# A helical minibinder against the flavin reductase HsaB

The binder covers a patch of strands, neighbouring loops and a short stretch of helix on HsaB, the reductase subunit of a flavin-dependent monooxygenase from Mycobacteriales. This surface mixes nonpolar side chains with histidines, charged groups and exposed backbone.

Target sequence: MTPRATPGAAMTGPRIPHDQTGPDDAGPSTENLRRVWGNFATGVAVVTAHDGRRPIGFTCQSVVSVSLDPPLMSFCPSRTSTTWPLAREVGALCINILAARQHDLCRQFAVSGTDKFRGVDWSPTHNGAPAIMGALAHIDGHMVSEHDAGDHTIVVASISALSAADDGTPLLFFRGGLSGLAD

Starting binder, 65 residues: MTKEERLELLYRILNGSIEWFGEIAEEFKKSGNPSEEQVRFYELAKKANVENVARKERWIEEVKR

Predicted complex (target, then binder):
């Protein structure tokens, strides 16, 4: 997983000079894609799995509900992720929808090559995946299929169990930054 | 984690996959006259289950050694 695409402050937008504009400024450059799509606020999740040796996890903001019958969800890992191939081998996974207070945890799971679970409280779900303590919601599932989509794939997973906290507010990703709901 | 704790977790993972597909198979059987999409979903889930069960059984045997 690369930190370059993380939902955190690490993507901090540079001060962009606004001295000229033209038709070509509207093209789908990487910068424009991130800037414009950043206006579509999302929640943030950590996708977790456990292979019997160690817990596996990565930050993901592309989680969506796909189908009610059968109950399906999707998310879109990067083809360059070093974490998703490990979780894919397990099949069983948990989507940990993050609460507003979990912005540091979001950043921790977005950084490659580190001990992502250092200091993280979790317990295994019935299918073994880490359910992170304090998350706003947990969605337990199993990978069904994976489809090519440019520099990412679209993973379709079935949902076997889900729960949400009675209280709490979501961690949000908006315009490249982490935030919460206004009062 | 002890060898026994690792085996317990791996059996939980394996049994979870078996239960997962078992529920899908039961829903498929209830269909009676499944649509083309329902058949396709069932076949994808069946393939994923076969591969995952085999992999989990190998992981368990590796830990037992």
């Amino acid at each position: 997983m690369t930190p370059r695409a993380t939902p955190g402050a690490a993507m901090t937008g540079p001060r962009i000079p606004h001295d000229q504009t033209g038709p070509d400024d509207a093209g789908p450059s990487t910068e424009n894609l991130r800037r414009v799509w950043g206006n579509f606020a999302t929640g943030v999740a950590v996708v977790t799995a456990h292979d019997g040796r160690r817990p596996i996890g990565f930050t993901c903001q592309s989680v969506v509900s796909v189908s009610l019958d059968p109950p399906l969800m999707s998310f879109c890992p990067s083809r360059t992720s070093t974490t998703w191939p490990l979780a894919r081998e397990v099949g069983a996974l948990c989507i940990n929808i993050l609460a507003a207070r979990q912005h540091d945890l979001c950043r921790q799971f977005a950084v490659s090559g580190t001990d992502k679970f250092r200091g993280v409280d979790w317990s295994p779900t019935h299918n073994g995946a880490p359910a992170i303590m304090g998350a706003l919601a947990h969605i337990d599932g199993h990978m069904v299929s994976e489809h090519d989509a440019g520099d990412h794939t679209i993973v379709v997973a079935s949902i076997s169990a889900l729960s949400a906290a009675d209280d709490g507010t979501p961690l949000l990703f908006f315009r490249g930054g982490l935030s919460g709901l206004a009062d | 984690m002890t060898k026994e704790e690792r085996l317990e977790l791996l059996y939980r993972i394996l049994n979870g996959s078996i239960e997962w597909f078992g529920e899908i198979a039961e829903e498929f059987k209830k269909s009676g006259n499944p649509s083309e999409e329902q058949v396709r979903f069932y076949e994808l889930a069946k393939k994923a289950n076969v591969e995952n069960v085999a992999r989990k059984e190998r992981w368990i045997e590796e830990v037992k050694r």

All structures and binding outcomes here are computed, not measured. Each trial mutates the parent, meaning the best binder so far.

## Helix 2 along the target's helix and strands

Trial 1 compares lysine 56 to histidine with the parent, and predicted binding is far worse. Lys56 hydrogen-bonds to the backbone of target Val90, whereas the variant cannot be placed reliably on the target. The shorter histidine may fail to reach that backbone.

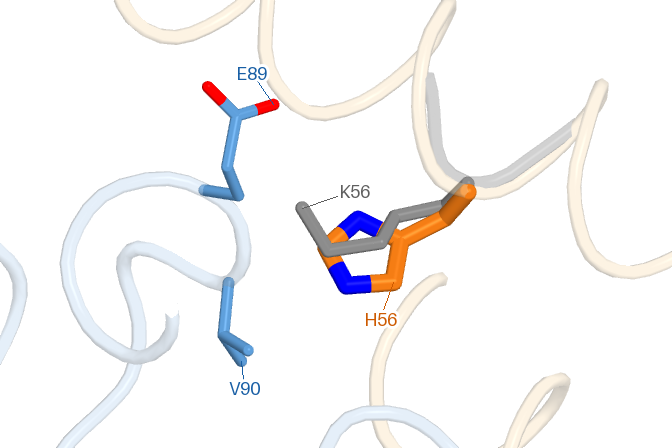
Lysine 56 to histidine, overlaid on the parent's pose near target Glu89 and Val90, with the old side chain gray, the new one orange and target residues blue. The close-ups each come from a single predicted structure, whose polar contacts are dashed; the description keeps to bonds found in a majority of the models.

In trial 2, mutating alanine 48 to methionine would probably compromise binding. Ala48 only grazes target Met143 and Val144, while the methionine rests against Met143. The closer contact does not explain the loss.

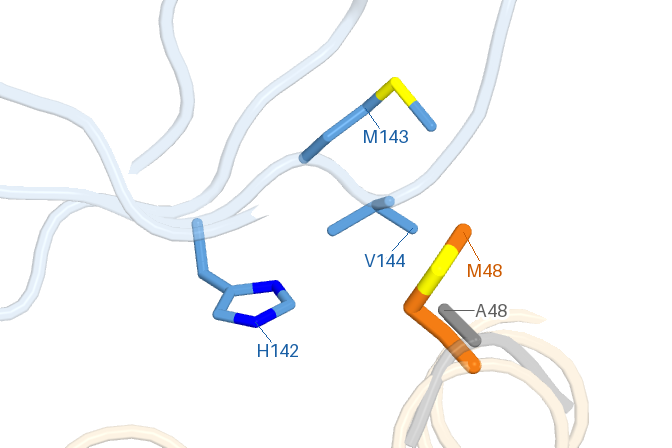
Alanine 48 to methionine, with target His142, Met143 and Val144.

Trial 3, phenylalanine 41 to methionine, is likely a major setback. Phe41 sits against a nonpolar cluster of target Pro70, Leu72 and Val144, and the variant has no dependable binding mode. A flexible chain may cover this cluster less well than a rigid ring.

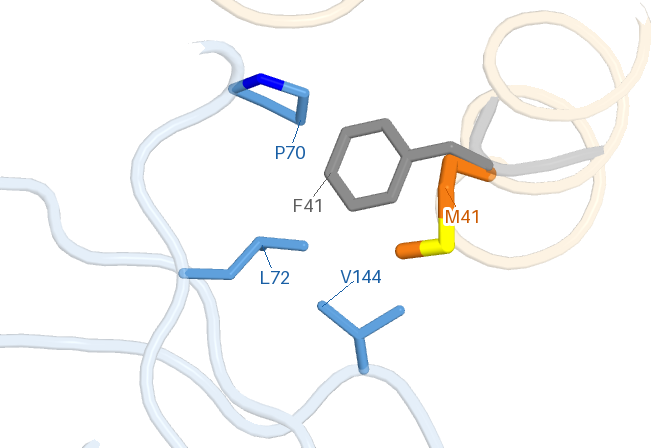
Phenylalanine 41 to methionine, overlaid on the parent's pose near target Pro70, Leu72 and Val144.

## The periphery of helix 1

For trial 4, glutamate 27 to lysine, the short answer is better predicted binding. Neither residue holds a lasting contact with the target at this stage, so contacts do not explain the gain, although the charge reversal may suit a target that is acidic overall. This variant becomes the parent.

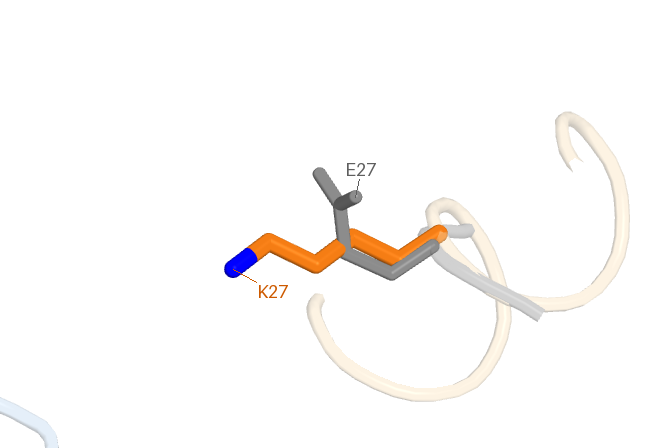
Glutamate 27 to lysine, with no target residue near enough to draw.

## The binding face of both helices

Trial 5 combines leucine 9 to isoleucine, phenylalanine 41 to tyrosine and asparagine 52 to arginine. Against the parent, its computed binding is judged better. On helix 1, Ile9 keeps leucine's contact with target His50 and adds Gly52 and Pro124. On helix 2, Tyr41 covers the same cluster as phenylalanine. Arg52 trades asparagine's contact with target His142 for Gly91 and Met143, and hydrogen-bonds to the Met143 backbone.

Among other shifts, binder Met1 and Ile13 gain contacts with target His50 and Val90 respectively, while binder Ser17 loses its hydrogen bond to target His142. This trial cannot assign credit to any one mutation, and all three are carried forward.

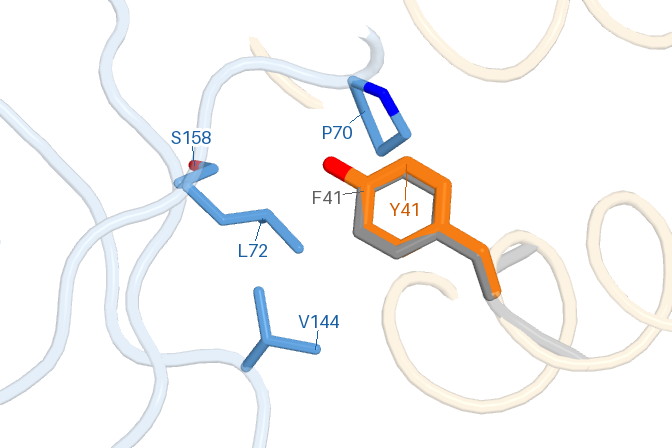
Phenylalanine 41 to tyrosine, with target Pro70, Leu72, Val144 and Ser158.

In trial 6, changing lysine 56 to tyrosine would probably improve binding. Both residues lie against target Val90 and hydrogen-bond to its backbone, though lysine's additional bond to the Glu89 backbone disappears. Target Val144 now meets binder Leu44 instead of Trp20. Tyrosine may offer more reach than histidine and less flexibility than lysine. Tyr56 joins the parent.

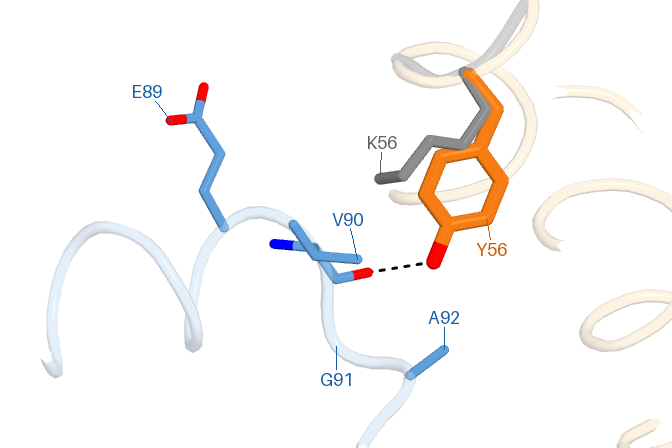
Lysine 56 to tyrosine, with target Glu89, Val90, Gly91 and Ala92.

Trial 7, serine 17 to histidine on helix 1, is likely a large step backward. Ser17 only brushes target His142, whereas histidine presses against Gly91, Ala92 and His142 and hydrogen-bonds to the Val90 backbone. Binder Ile13 and Trp59 also gain contacts. However, binder Tyr56 loses its bond to target Val90, Glu19 its bond to target His126, and Arg52 its packing against target Met143. The ring may crowd out more useful interactions.

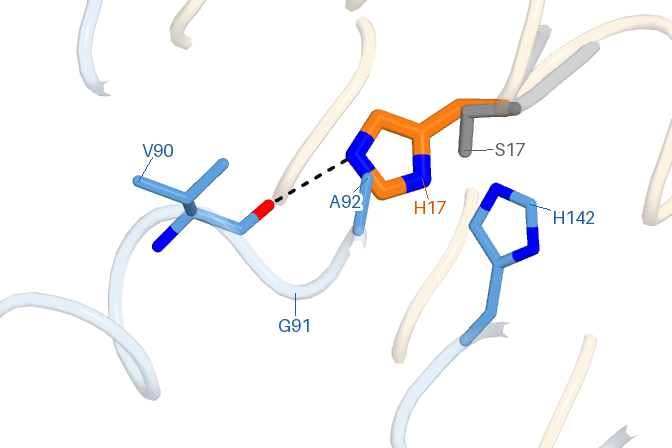
Serine 17 to histidine, with target Val90, Gly91, Ala92 and His142.

Trial 8 joins tyrosine 41 to phenylalanine, arginine 52 to phenylalanine and tryptophan 59 to lysine. In brief, binding is expected to be much worse. In the parent, Tyr41 covers the nonpolar cluster, Arg52 bonds to the backbone of target Met143, and Trp59 lies across target Asp51, Glu89 and Val90. No trustworthy complex emerges for the variant, and the loss cannot be pinned on one mutation.

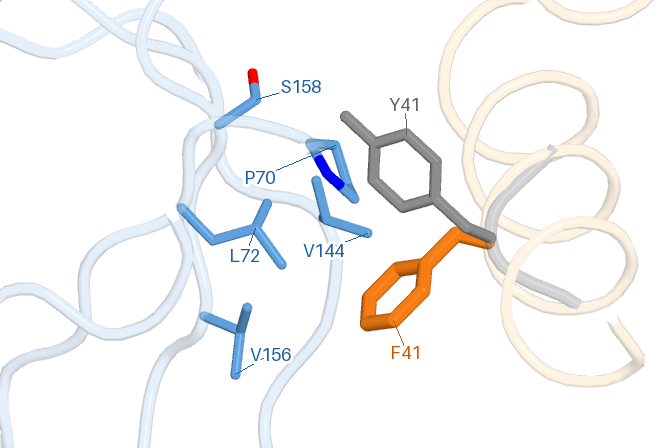
Tyrosine 41 to phenylalanine, overlaid on the parent's pose near target Pro70, Leu72, Val144, Val156 and Ser158.

Trial 9 assesses tyrosine 41 to phenylalanine alone, and predicted binding is worse than the parent's. Both rings contact target Pro70, Leu72 and Val144, and binder Trp20 regains its contact with Val144. The comparison favors the hydroxyl group, although the contacts do not show why.

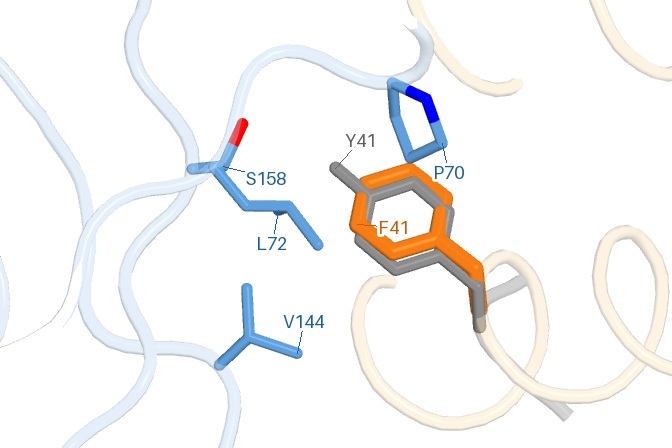
Tyrosine 41 to phenylalanine, with target Pro70, Leu72, Val144 and Ser158.

In trial 10, serine 17 to asparagine would probably leave binding about the same. Asparagine meets target His142 more fully than serine does, but binder Glu19 loses its bond to target His126, and Trp59 its contact with target Glu89. These effects may cancel, and the parent keeps serine.

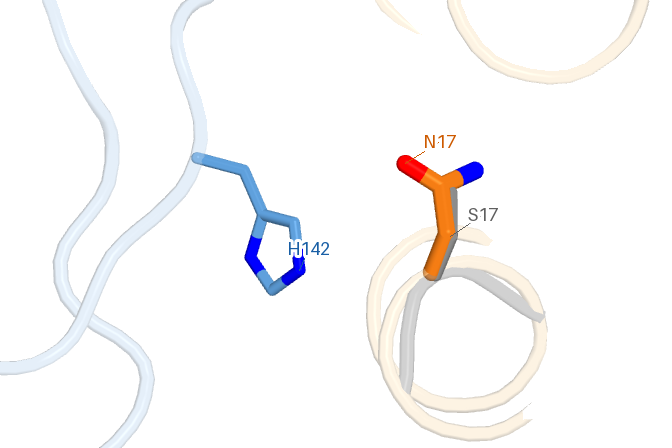
Serine 17 to asparagine, with target His142.

Trial 11, tryptophan 59 to methionine, is likely a severe setback. Near the end of helix 2, the broad indole spans target Asp51, Glu89 and Val90. With methionine the binder's placement becomes uncertain, suggesting that a narrow chain cannot bridge this loop and helix.

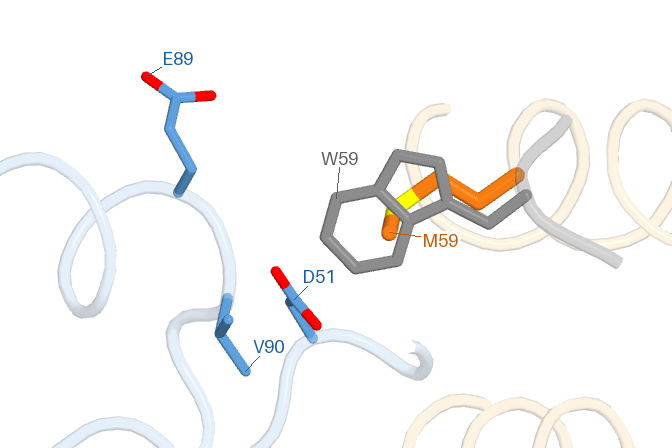
Tryptophan 59 to methionine, with target Asp51, Glu89 and Val90.

For trial 12, serine 17 to arginine, the summary is that binding is predicted to be far worse. Serine lightly touches target His142, while the arginine variant finds no convincing fit. Together with the histidine and asparagine results, this suggests limited room at position 17.

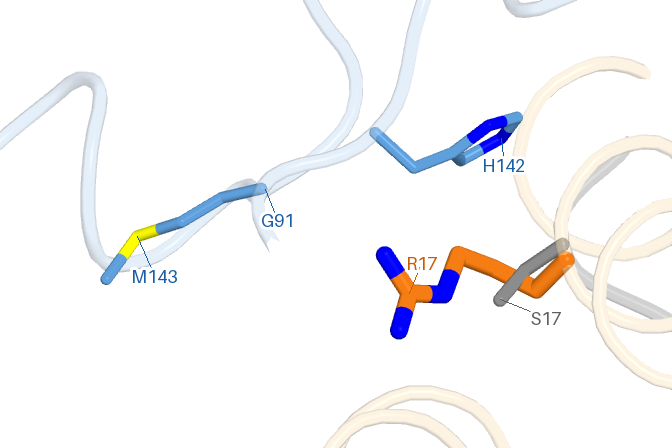
Serine 17 to arginine, with target Gly91, His142 and Met143.

Trial 13 tests leucine 10 to asparagine, alanine 48 to glutamate and arginine 52 to tyrosine against the parent. Modelled binding is judged far worse. In the parent, Leu10 covers target Gly52, Ala48 skims target Met143, and Arg52 bonds to that methionine's backbone. The variant has no well-defined position. Lost nonpolar contact, a poorly placed charge or the missing arginine could each contribute.

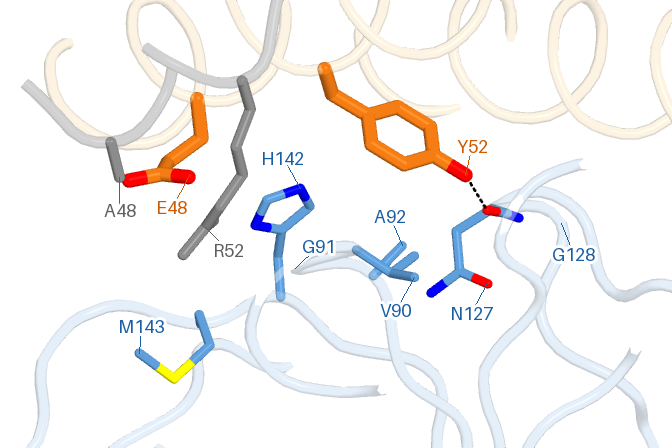
Arginine 52 to tyrosine and alanine 48 to glutamate, with target Val90, Gly91, Ala92, Asn127, Gly128, His142 and Met143.

In trial 14, combining leucine 10 to asparagine, tryptophan 20 to alanine and arginine 52 to leucine would probably compromise binding severely. Besides replacing Leu10 and Arg52, this removes an indole that lies against target His142 and Ser158 and hydrogen-bonds to the latter. The resulting complex is too uncertain to interpret, and the three effects cannot be separated.

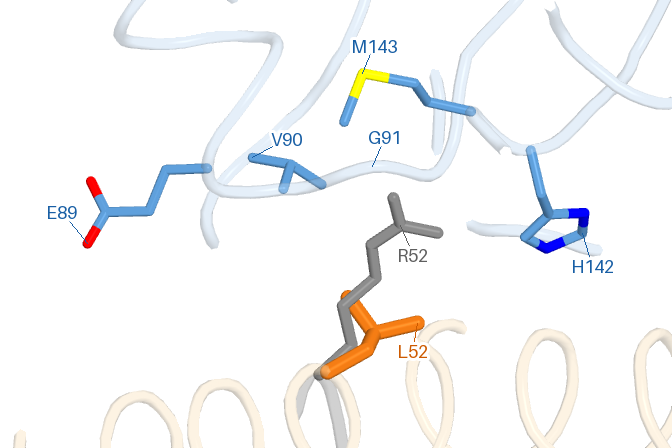
Arginine 52 to leucine, overlaid on the parent's pose near target Glu89, Val90, Gly91, His142 and Met143.

## The periphery of helix 2

Trial 15, glutamate 62 to glutamine, is likely neutral. Neither side chain consistently reaches the target, which may be why removing the charge matters little. The parent is retained.

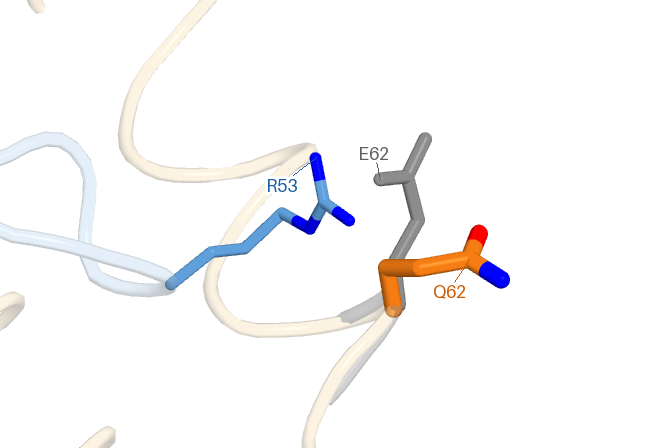
Glutamate 62 to glutamine, with target Arg53.

## The whole interface

The best design comes from trial 6 and carries Ile9, Lys27, Tyr41, Arg52 and Tyr56. It is predicted to bind far better than the starting binder, with a confidently modelled interface. In this complex, binder Lys27 forms a salt bridge with target Asp69, a contact not evident when the mutation first appears.

Best sequence: MTKEERLEILYRILNGSIEWFGEIAEKFKKSGNPSEEQVRYYELAKKANVERVARYERWIEEVKR

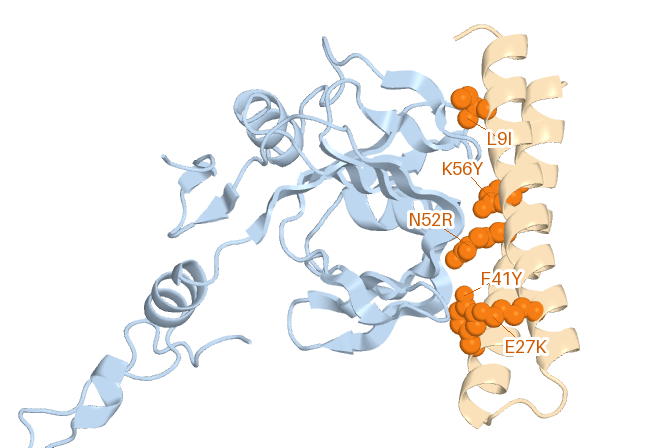
The whole final complex, with the target pale blue, the binder pale orange and side chains that differ from the start as orange spheres.

The predictions favor large aromatic side chains along binder helix 2: tyrosine at 41 over target Pro70, Leu72 and Val144, tyrosine at 56 against target Val90, and tryptophan at 59 across target Asp51, Glu89 and Val90. On helix 1, they prefer lysine to glutamate at 27.

Binder Ile9, Leu10, Trp20 and Arg52 also belong to the favored interface, although none is tested alone. Binder Arg6, Arg12 and Arg55, never mutated, hydrogen-bond to the target backbone, and Arg55 also forms a salt bridge with target Glu89.

The predictions favor keeping binder position 17 small, as serine or asparagine, and avoiding histidine or arginine there. They also disfavor methionine at 41, 48 or 59 and histidine at 56. On this surface, added contacts do not by themselves improve predicted binding, particularly when existing hydrogen bonds are lost in exchange.